Biochemist: The target is a YozE family protein from Staphylococcus, possibly a single domain of it. Its sequence is: MSFYDYILNYIEDDDKFGDLAKDIEQDNYFSINETNIDKLKEYFDSEIDSDYIKEVAFESLDYYSEGKWI

The starting design is a 94-residue minibinder: SRSERIREYYKRLMEKFHEALKRGGDYEAALRAAYAELGIEPSFQEFYLNRFRQIAEALGRLSPEERRAFRERAEREGFRAAVSRLMRELRAAQ

The two are predicted to dock like this:
Amino acid sequence: MSFYDYILNYIEDDDKFGDLAKDIEQDNYFSINETNIDKLKEYFDSEIDSDYIKEVAFESLDYYSEGKWI
Amino acid sequence: SRSERIREYYKRLMEKFHEALKRGGDYEAALRAAYAELGIEPSFQEFYLNRFRQIAEALGRLSPEERRAFRERAEREGFRAAVSRLMRELRAAQ
């Protein structure tokens, strides 16, 4: 399961993780098969300007890397 | 599309989980049948099973009062939304 597939499970949630999932679904440059945590962190660090949204993205990655659900 | 397929997986599994709980609770058998029906990849199946086990454990720990509150929210907002709120509240308490 790529991070793209993982985060889409939250797309219907009315919260910050649902908002992230919607942003990622609409991001045409997001690597939909990517599983490498360091590459995903680099992408989020370079492509997200908002400190708040970046923090949400990094929190989601921590759960994903541990094989845990948010 | 890929996003439509993934959105359908969790939606359909949540429906099957809820139906199984209403019938007295062999949700793992219901999930396995749903995996086959939907053609869900093996790498996804373990992730989903771990999620639904966590949800079942959380529901099993509810007091009678908490369970009543959960059912009222599920009626108002839907079962999936009630589950999402429950699991978020448990995470915040850790």

What does the site look like?

Structural biologist: It combines helices and loops. The target presents Met1, a helical stretch from Tyr4 to Tyr10, an acidic loop from Glu12 to Asp15, and a tail containing Trp69 and Ile70. The binder meets these with helices 1, 3 and 5. Every structure and binding outcome here is a prediction, with no experimental measurement behind it.

Biochemist: Is p.Ser84Leu in the binder something I'd regret ordering?

Structural biologist: Probably; predicted binding gets worse. Binder Ser84, in helix 5, hydrogen-bonds to target Asp13. Leucine has no hydroxyl to make that bond and only grazes the aspartate, so it seems a poor partner for this acidic loop. The starting design remains the current lead.

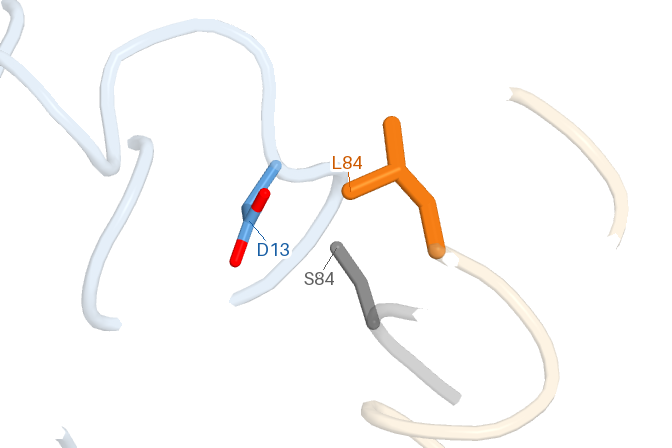
Binder substitution p.Ser84Leu beside target Asp13, with the old side chain in gray, the new one in orange and the target in blue. In every panel, a dashed line is a polar contact in that particular model; only those that persist from model to model count as bonds in the text.

Biochemist: Does p.Tyr48Val reduce binding to the target?

Structural biologist: Yes, the predicted reduction is large. Binder Tyr48, in helix 3, rests against target Met1, Asn9 and Trp69 and hydrogen-bonds to Asn9. The variant has no reliable modelled placement, so I can only infer that valine lacks the reach and polar tip needed here.

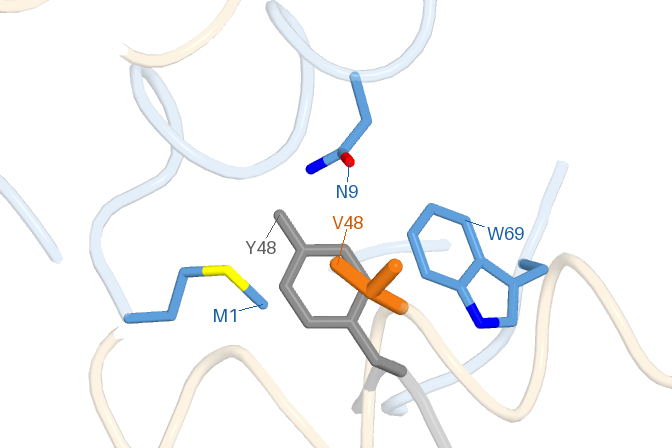
Binder substitution p.Tyr48Val with target Met1, Asn9 and Trp69.

Biochemist: Evaluate p.Phe47Val: better binder, worse binder, or equivalent?

Structural biologist: A worse binder, by prediction. Phe47 in binder helix 3 contacts target Met1, Tyr6, Gly67 and Trp69, with a backbone hydrogen bond to Trp69. Valine retains only Met1, suggesting it is too short to bridge the two ends of the target chain.

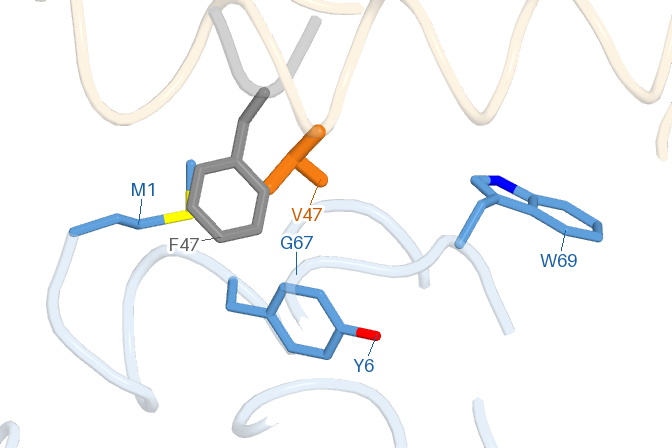
Binder substitution p.Phe47Val with target Met1, Tyr6, Gly67 and Trp69.

Biochemist: Would I regret ordering p.Phe44Asp?

Structural biologist: No, it improves predicted binding and becomes the current lead. Phe44 in binder helix 3 lies against target Met1 and Asp5. Aspartate keeps the Met1 contact and adds a hydrogen bond to its backbone. That bond may outweigh both the like charge of nearby target Asp5 and the lost contact between binder Phe47 and target Gly67.

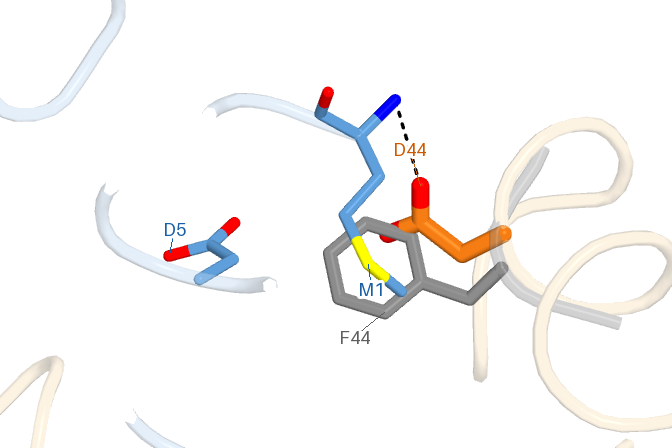
Binder substitution p.Phe44Asp with target Met1 and Asp5.

Biochemist: Does adding p.Arg51Leu with p.Arg85Gln reduce binding?

Structural biologist: No, computed binding increases, and both join Asp44 in the current lead. Arg51 in binder helix 3 contacts target Trp69 and hydrogen-bonds to the Ile70 backbone. Leucine instead lies against target Lys68 and Trp69, whose carbon chain and ring could suit a nonpolar neighbor. Binder position 85, in helix 5, makes no lasting target contact either way.

Elsewhere, binder Tyr10 gains contact with target Leu8 and a bond to the Asp5 backbone, while binder Tyr48 lets go of target Asn9. The substitutions arrive together, so neither earns the credit alone.

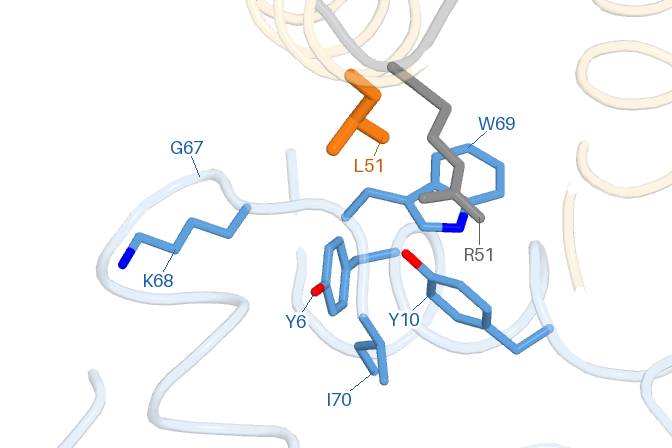
Binder substitution p.Arg51Leu with target residues including Lys68, Trp69 and Ile70.

Biochemist: How about p.Asp44Phe with p.Leu51Arg: better, worse, or equivalent?

Structural biologist: Worse in the prediction. Binder Phe44 touches target Met1 and Asp5 but loses the Met1 backbone bond, while binder Arg51 trades the target Lys68 contact for its former Ile70 bond. Only Gln85 now differs from the start, so that substitution alone cannot match the current lead.

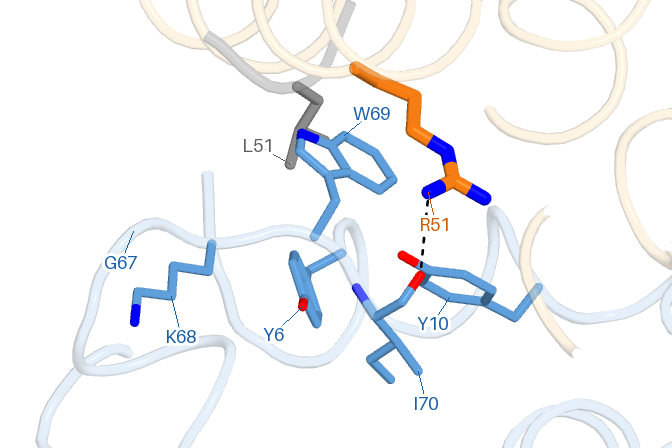
Binder substitution p.Leu51Arg with target residues including Lys68, Trp69 and Ile70.

Biochemist: Is p.Met14Glu an order I'd regret?

Structural biologist: Probably; predicted binding gets much worse. Met14 in binder helix 1 leans on target Trp69, whereas glutamate finds no stable partner on the target. Placing a charge where a nonpolar chain meets that ring is likely costly.

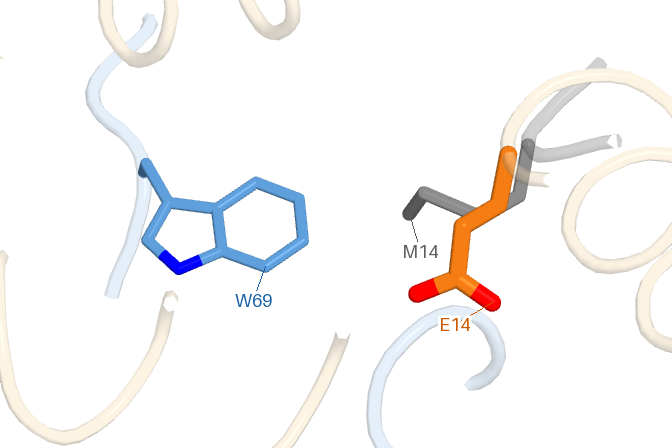
Binder substitution p.Met14Glu with target Trp69.

Biochemist: Does p.Phe47Met with p.Met87Val reduce binding?

Structural biologist: Yes, modelled binding falls sharply. Binder Met47 keeps target Met1, Tyr6 and Gly67, but exchanges Tyr64 for contact and a backbone bond with Trp69. In binder helix 5, Met87 rests on target Trp69, while valine only brushes Ile70. Losing the aromatic ring or putting a beta-branched residue into a helix could be responsible; this pair cannot tell us which.

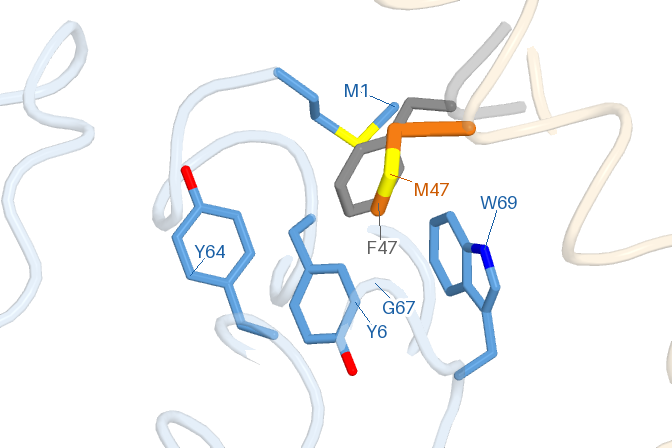
Binder substitution p.Phe47Met with target Met1, Tyr6, Tyr64, Gly67 and Trp69.

Biochemist: Evaluate p.Ser84Arg: better, worse, or equivalent?

Structural biologist: A far worse binder, as predicted. In place of serine's hydrogen bond to target Asp13, arginine makes salt bridges with Asp13 and Asp15, bonds to the Ile70 backbone and touches target Tyr10. Those gains don't explain the result, although binder Arg91 does lose target Phe17. Since leucine also fares worse, binder position 84 may need a small side chain.

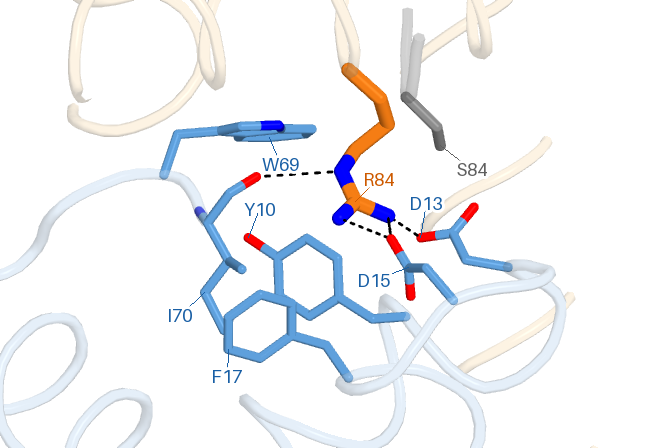
Binder substitution p.Ser84Arg with target residues including Tyr10, Asp13, Asp15 and Ile70.

Biochemist: Would I regret ordering p.Arg2Asn with p.Leu51Lys?

Structural biologist: Probably; expected binding is much weaker. Arg2 in binder helix 1 forms a salt bridge with target Asp5, lies against Tyr4 and Ile32, and hydrogen-bonds to Asn33 and the Ile32 backbone. Asparagine keeps only Tyr4. Binder Lys51 retains target Trp69, loses Lys68 and bonds to target Tyr10. Dismantling the arginine network is a plausible cause, but the lysine could contribute.

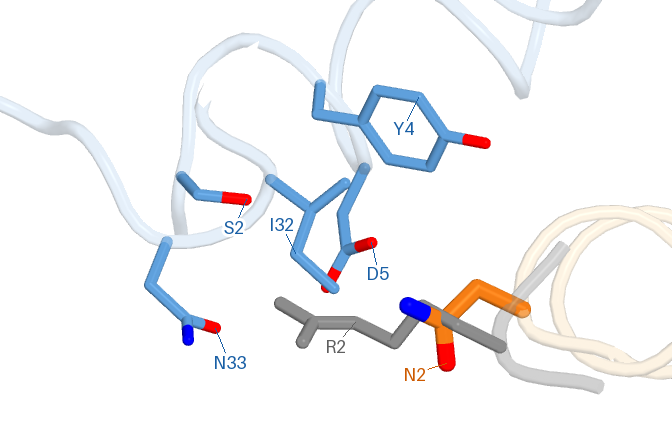
Binder substitution p.Arg2Asn with target residues including Tyr4, Asp5, Ile32 and Asn33.

Biochemist: Does p.Asp44Leu reduce binding?

Structural biologist: Yes, by a large predicted margin. Leucine touches target Met1 and Asp5 and removes the like-charge pairing, but gives up the Met1 backbone bond. Together with the phenylalanine comparison, this suggests that hydrogen bonding matters more than nonpolar bulk at binder position 44.

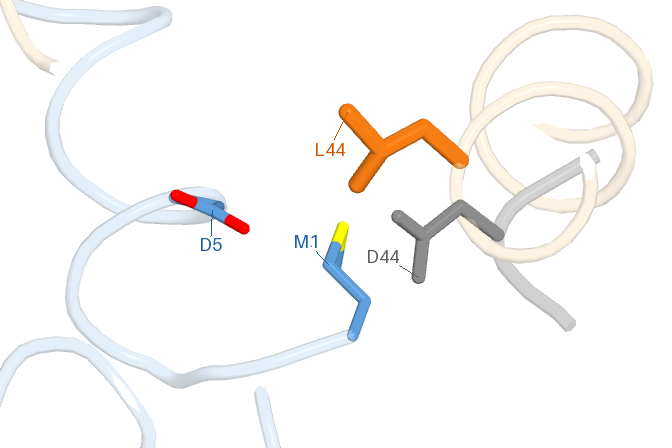
Binder substitution p.Asp44Leu with target Met1 and Asp5.

Biochemist: Is the binder better, worse, or equivalent with p.Tyr10Leu?

Structural biologist: It is predicted to be worse. Binder Tyr10, in helix 1, contacts target Leu8 and Asn9 and hydrogen-bonds to the Asp5 backbone. Leucine retains only Asn9, presumably because it is shorter and has no hydroxyl.

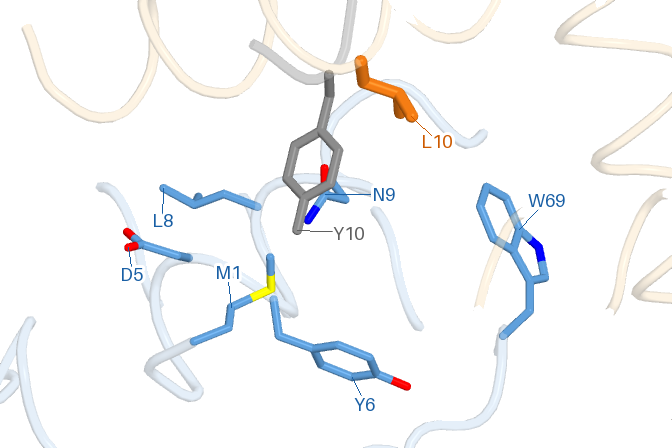
Binder substitution p.Tyr10Leu with target residues including Asp5, Leu8 and Asn9.

Biochemist: Binding-wise, would I regret p.Arg80Phe?

Structural biologist: Probably; computed binding gets far worse. Arg80 in binder helix 5 forms a salt bridge with target Asp13 and bonds to the Asn9 backbone. Phenylalanine can do neither and makes no persistent target contact, which suggests the approach to the acidic loop needs a polar partner.

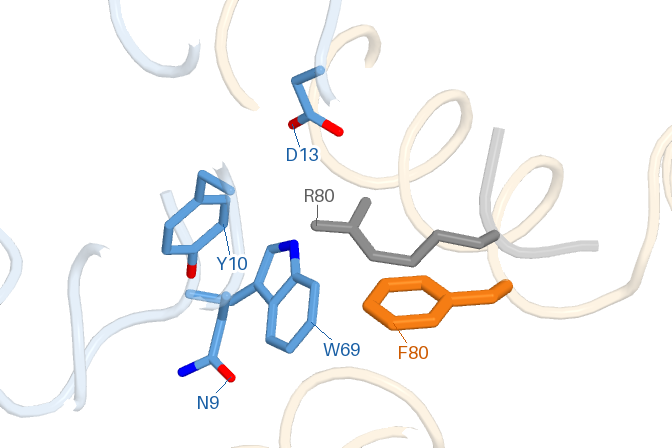
Binder substitution p.Arg80Phe with target residues including Asn9 and Asp13.

Biochemist: Does p.Arg80Glu reduce binding?

Structural biologist: Yes, predicted binding drops steeply. Glutamate loses the same interactions and puts a negative charge near target Glu12. A new salt bridge from binder Lys11 to that glutamate apparently cannot compensate. Polarity alone seems insufficient at binder position 80, where the sign of the charge probably matters.

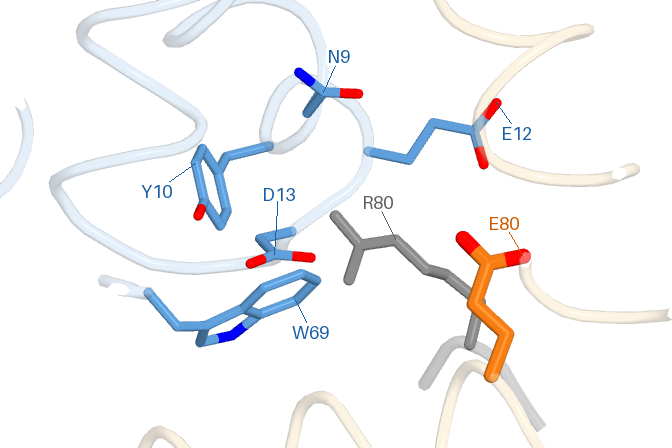
Binder substitution p.Arg80Glu with target residues including Asn9, Glu12 and Asp13.

Biochemist: Evaluate p.Ile55Val: better, worse, or equivalent?

Structural biologist: A worse binder, as modelled. Both side chains reach target Trp69 from binder helix 3, so the direct contact doesn't explain it. The smaller valine may fit less snugly, and binder Arg80 also loses its salt bridge to target Asp13.

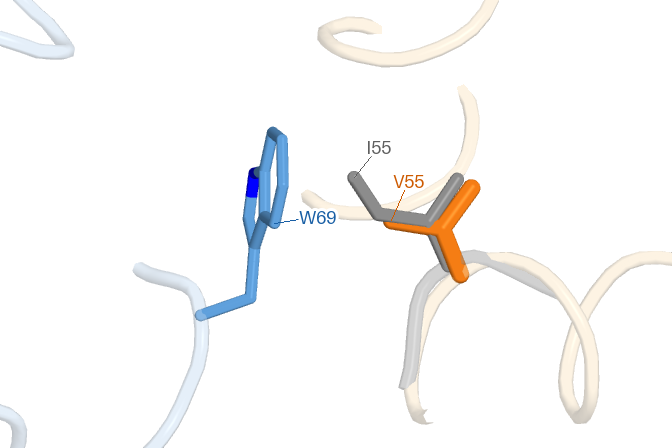
Binder substitution p.Ile55Val with target Trp69.

Biochemist: Is p.Met87Gly something I'd regret ordering?

Structural biologist: No, it improves predicted binding and joins the current lead. Binder Met87 presses against target Trp69, whereas glycine only skims Trp69 and Ile70. Binder Ile6 and Tyr48 gain contact with target Asn9, Tyr48 through a hydrogen bond too, while binder Tyr10 loses target Asp5 and Leu8.

Glycine usually destabilizes helices, but removing the side chain may let the tryptophan settle among its other neighbors. Valine would leave less room, though its variant also alters binder position 47 and is no clean comparison.

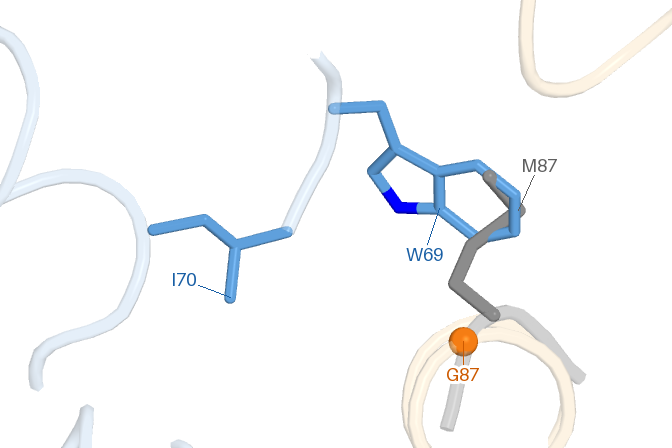
Binder substitution p.Met87Gly with target Trp69 and Ile70.

Biochemist: Does p.Tyr10Arg in the binder reduce binding?

Structural biologist: Yes, the predicted loss is large. Binder Tyr10 now touches only target Asn9. Arginine keeps that contact and adds a bond to the Asn9 backbone and a salt bridge with target Asp13. Binder Arg80 also gains a bridge to Asp13 but loses its own Asn9 bond. The arginines may compete for one patch, though the contacts don't clearly account for so large a drop.

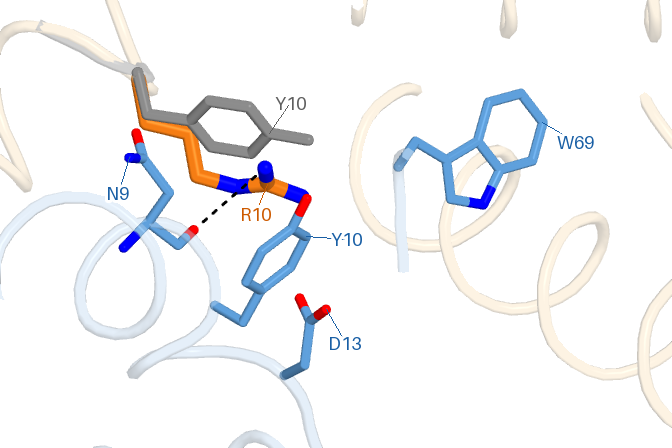
Binder substitution p.Tyr10Arg with target residues including Asn9 and Asp13.

Biochemist: Which design is best overall?

Structural biologist: The one carrying p.Phe44Asp, p.Arg51Leu, p.Arg85Gln and p.Met87Gly. It is predicted to bind far better than the start, with a confidently modelled interface. Its sequence is: SRSERIREYYKRLMEKFHEALKRGGDYEAALRAAYAELGIEPSDQEFYLNLFRQIAEALGRLSPEERRAFRERAEREGFRAAVSQLGRELRAAQ

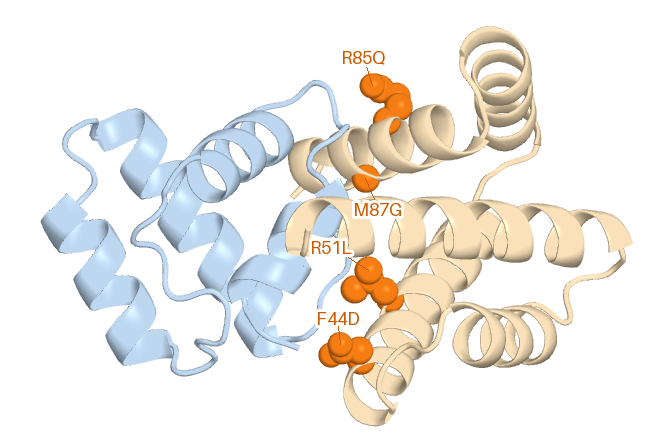
The final complex, with the target in pale blue, the binder in pale orange and side chains that differ from the start as orange spheres.

Biochemist: So what does this target want from a binder?

Structural biologist: The predictions favor a roomy, largely nonpolar pocket for target Trp69, lined by binder Leu51, Gln54, Ile55, Ala58, Val83, Leu86 and Leu90, with glycine at 87. Around target Met1, they favor binder Asp44 for its hydrogen bond and the aromatic Phe47 and Tyr48 for their reach. Along the acidic loop, they favor binder Arg80 and the small, polar Ser84. Binder Arg88 and Arg91 pair with target Asp15, and binder Arg2 with target Asp5, though no variant isolates their contributions.

On the binder, the predictions argue against valine at 47, 48 or 55, an acid at 14 or 80, nonpolar bulk at 44 or 80, larger residues at 84, and leucine or arginine in place of Tyr10. Even against this acidic surface, extra salt bridges need not improve predicted binding: positive charge seems to help only where it fits.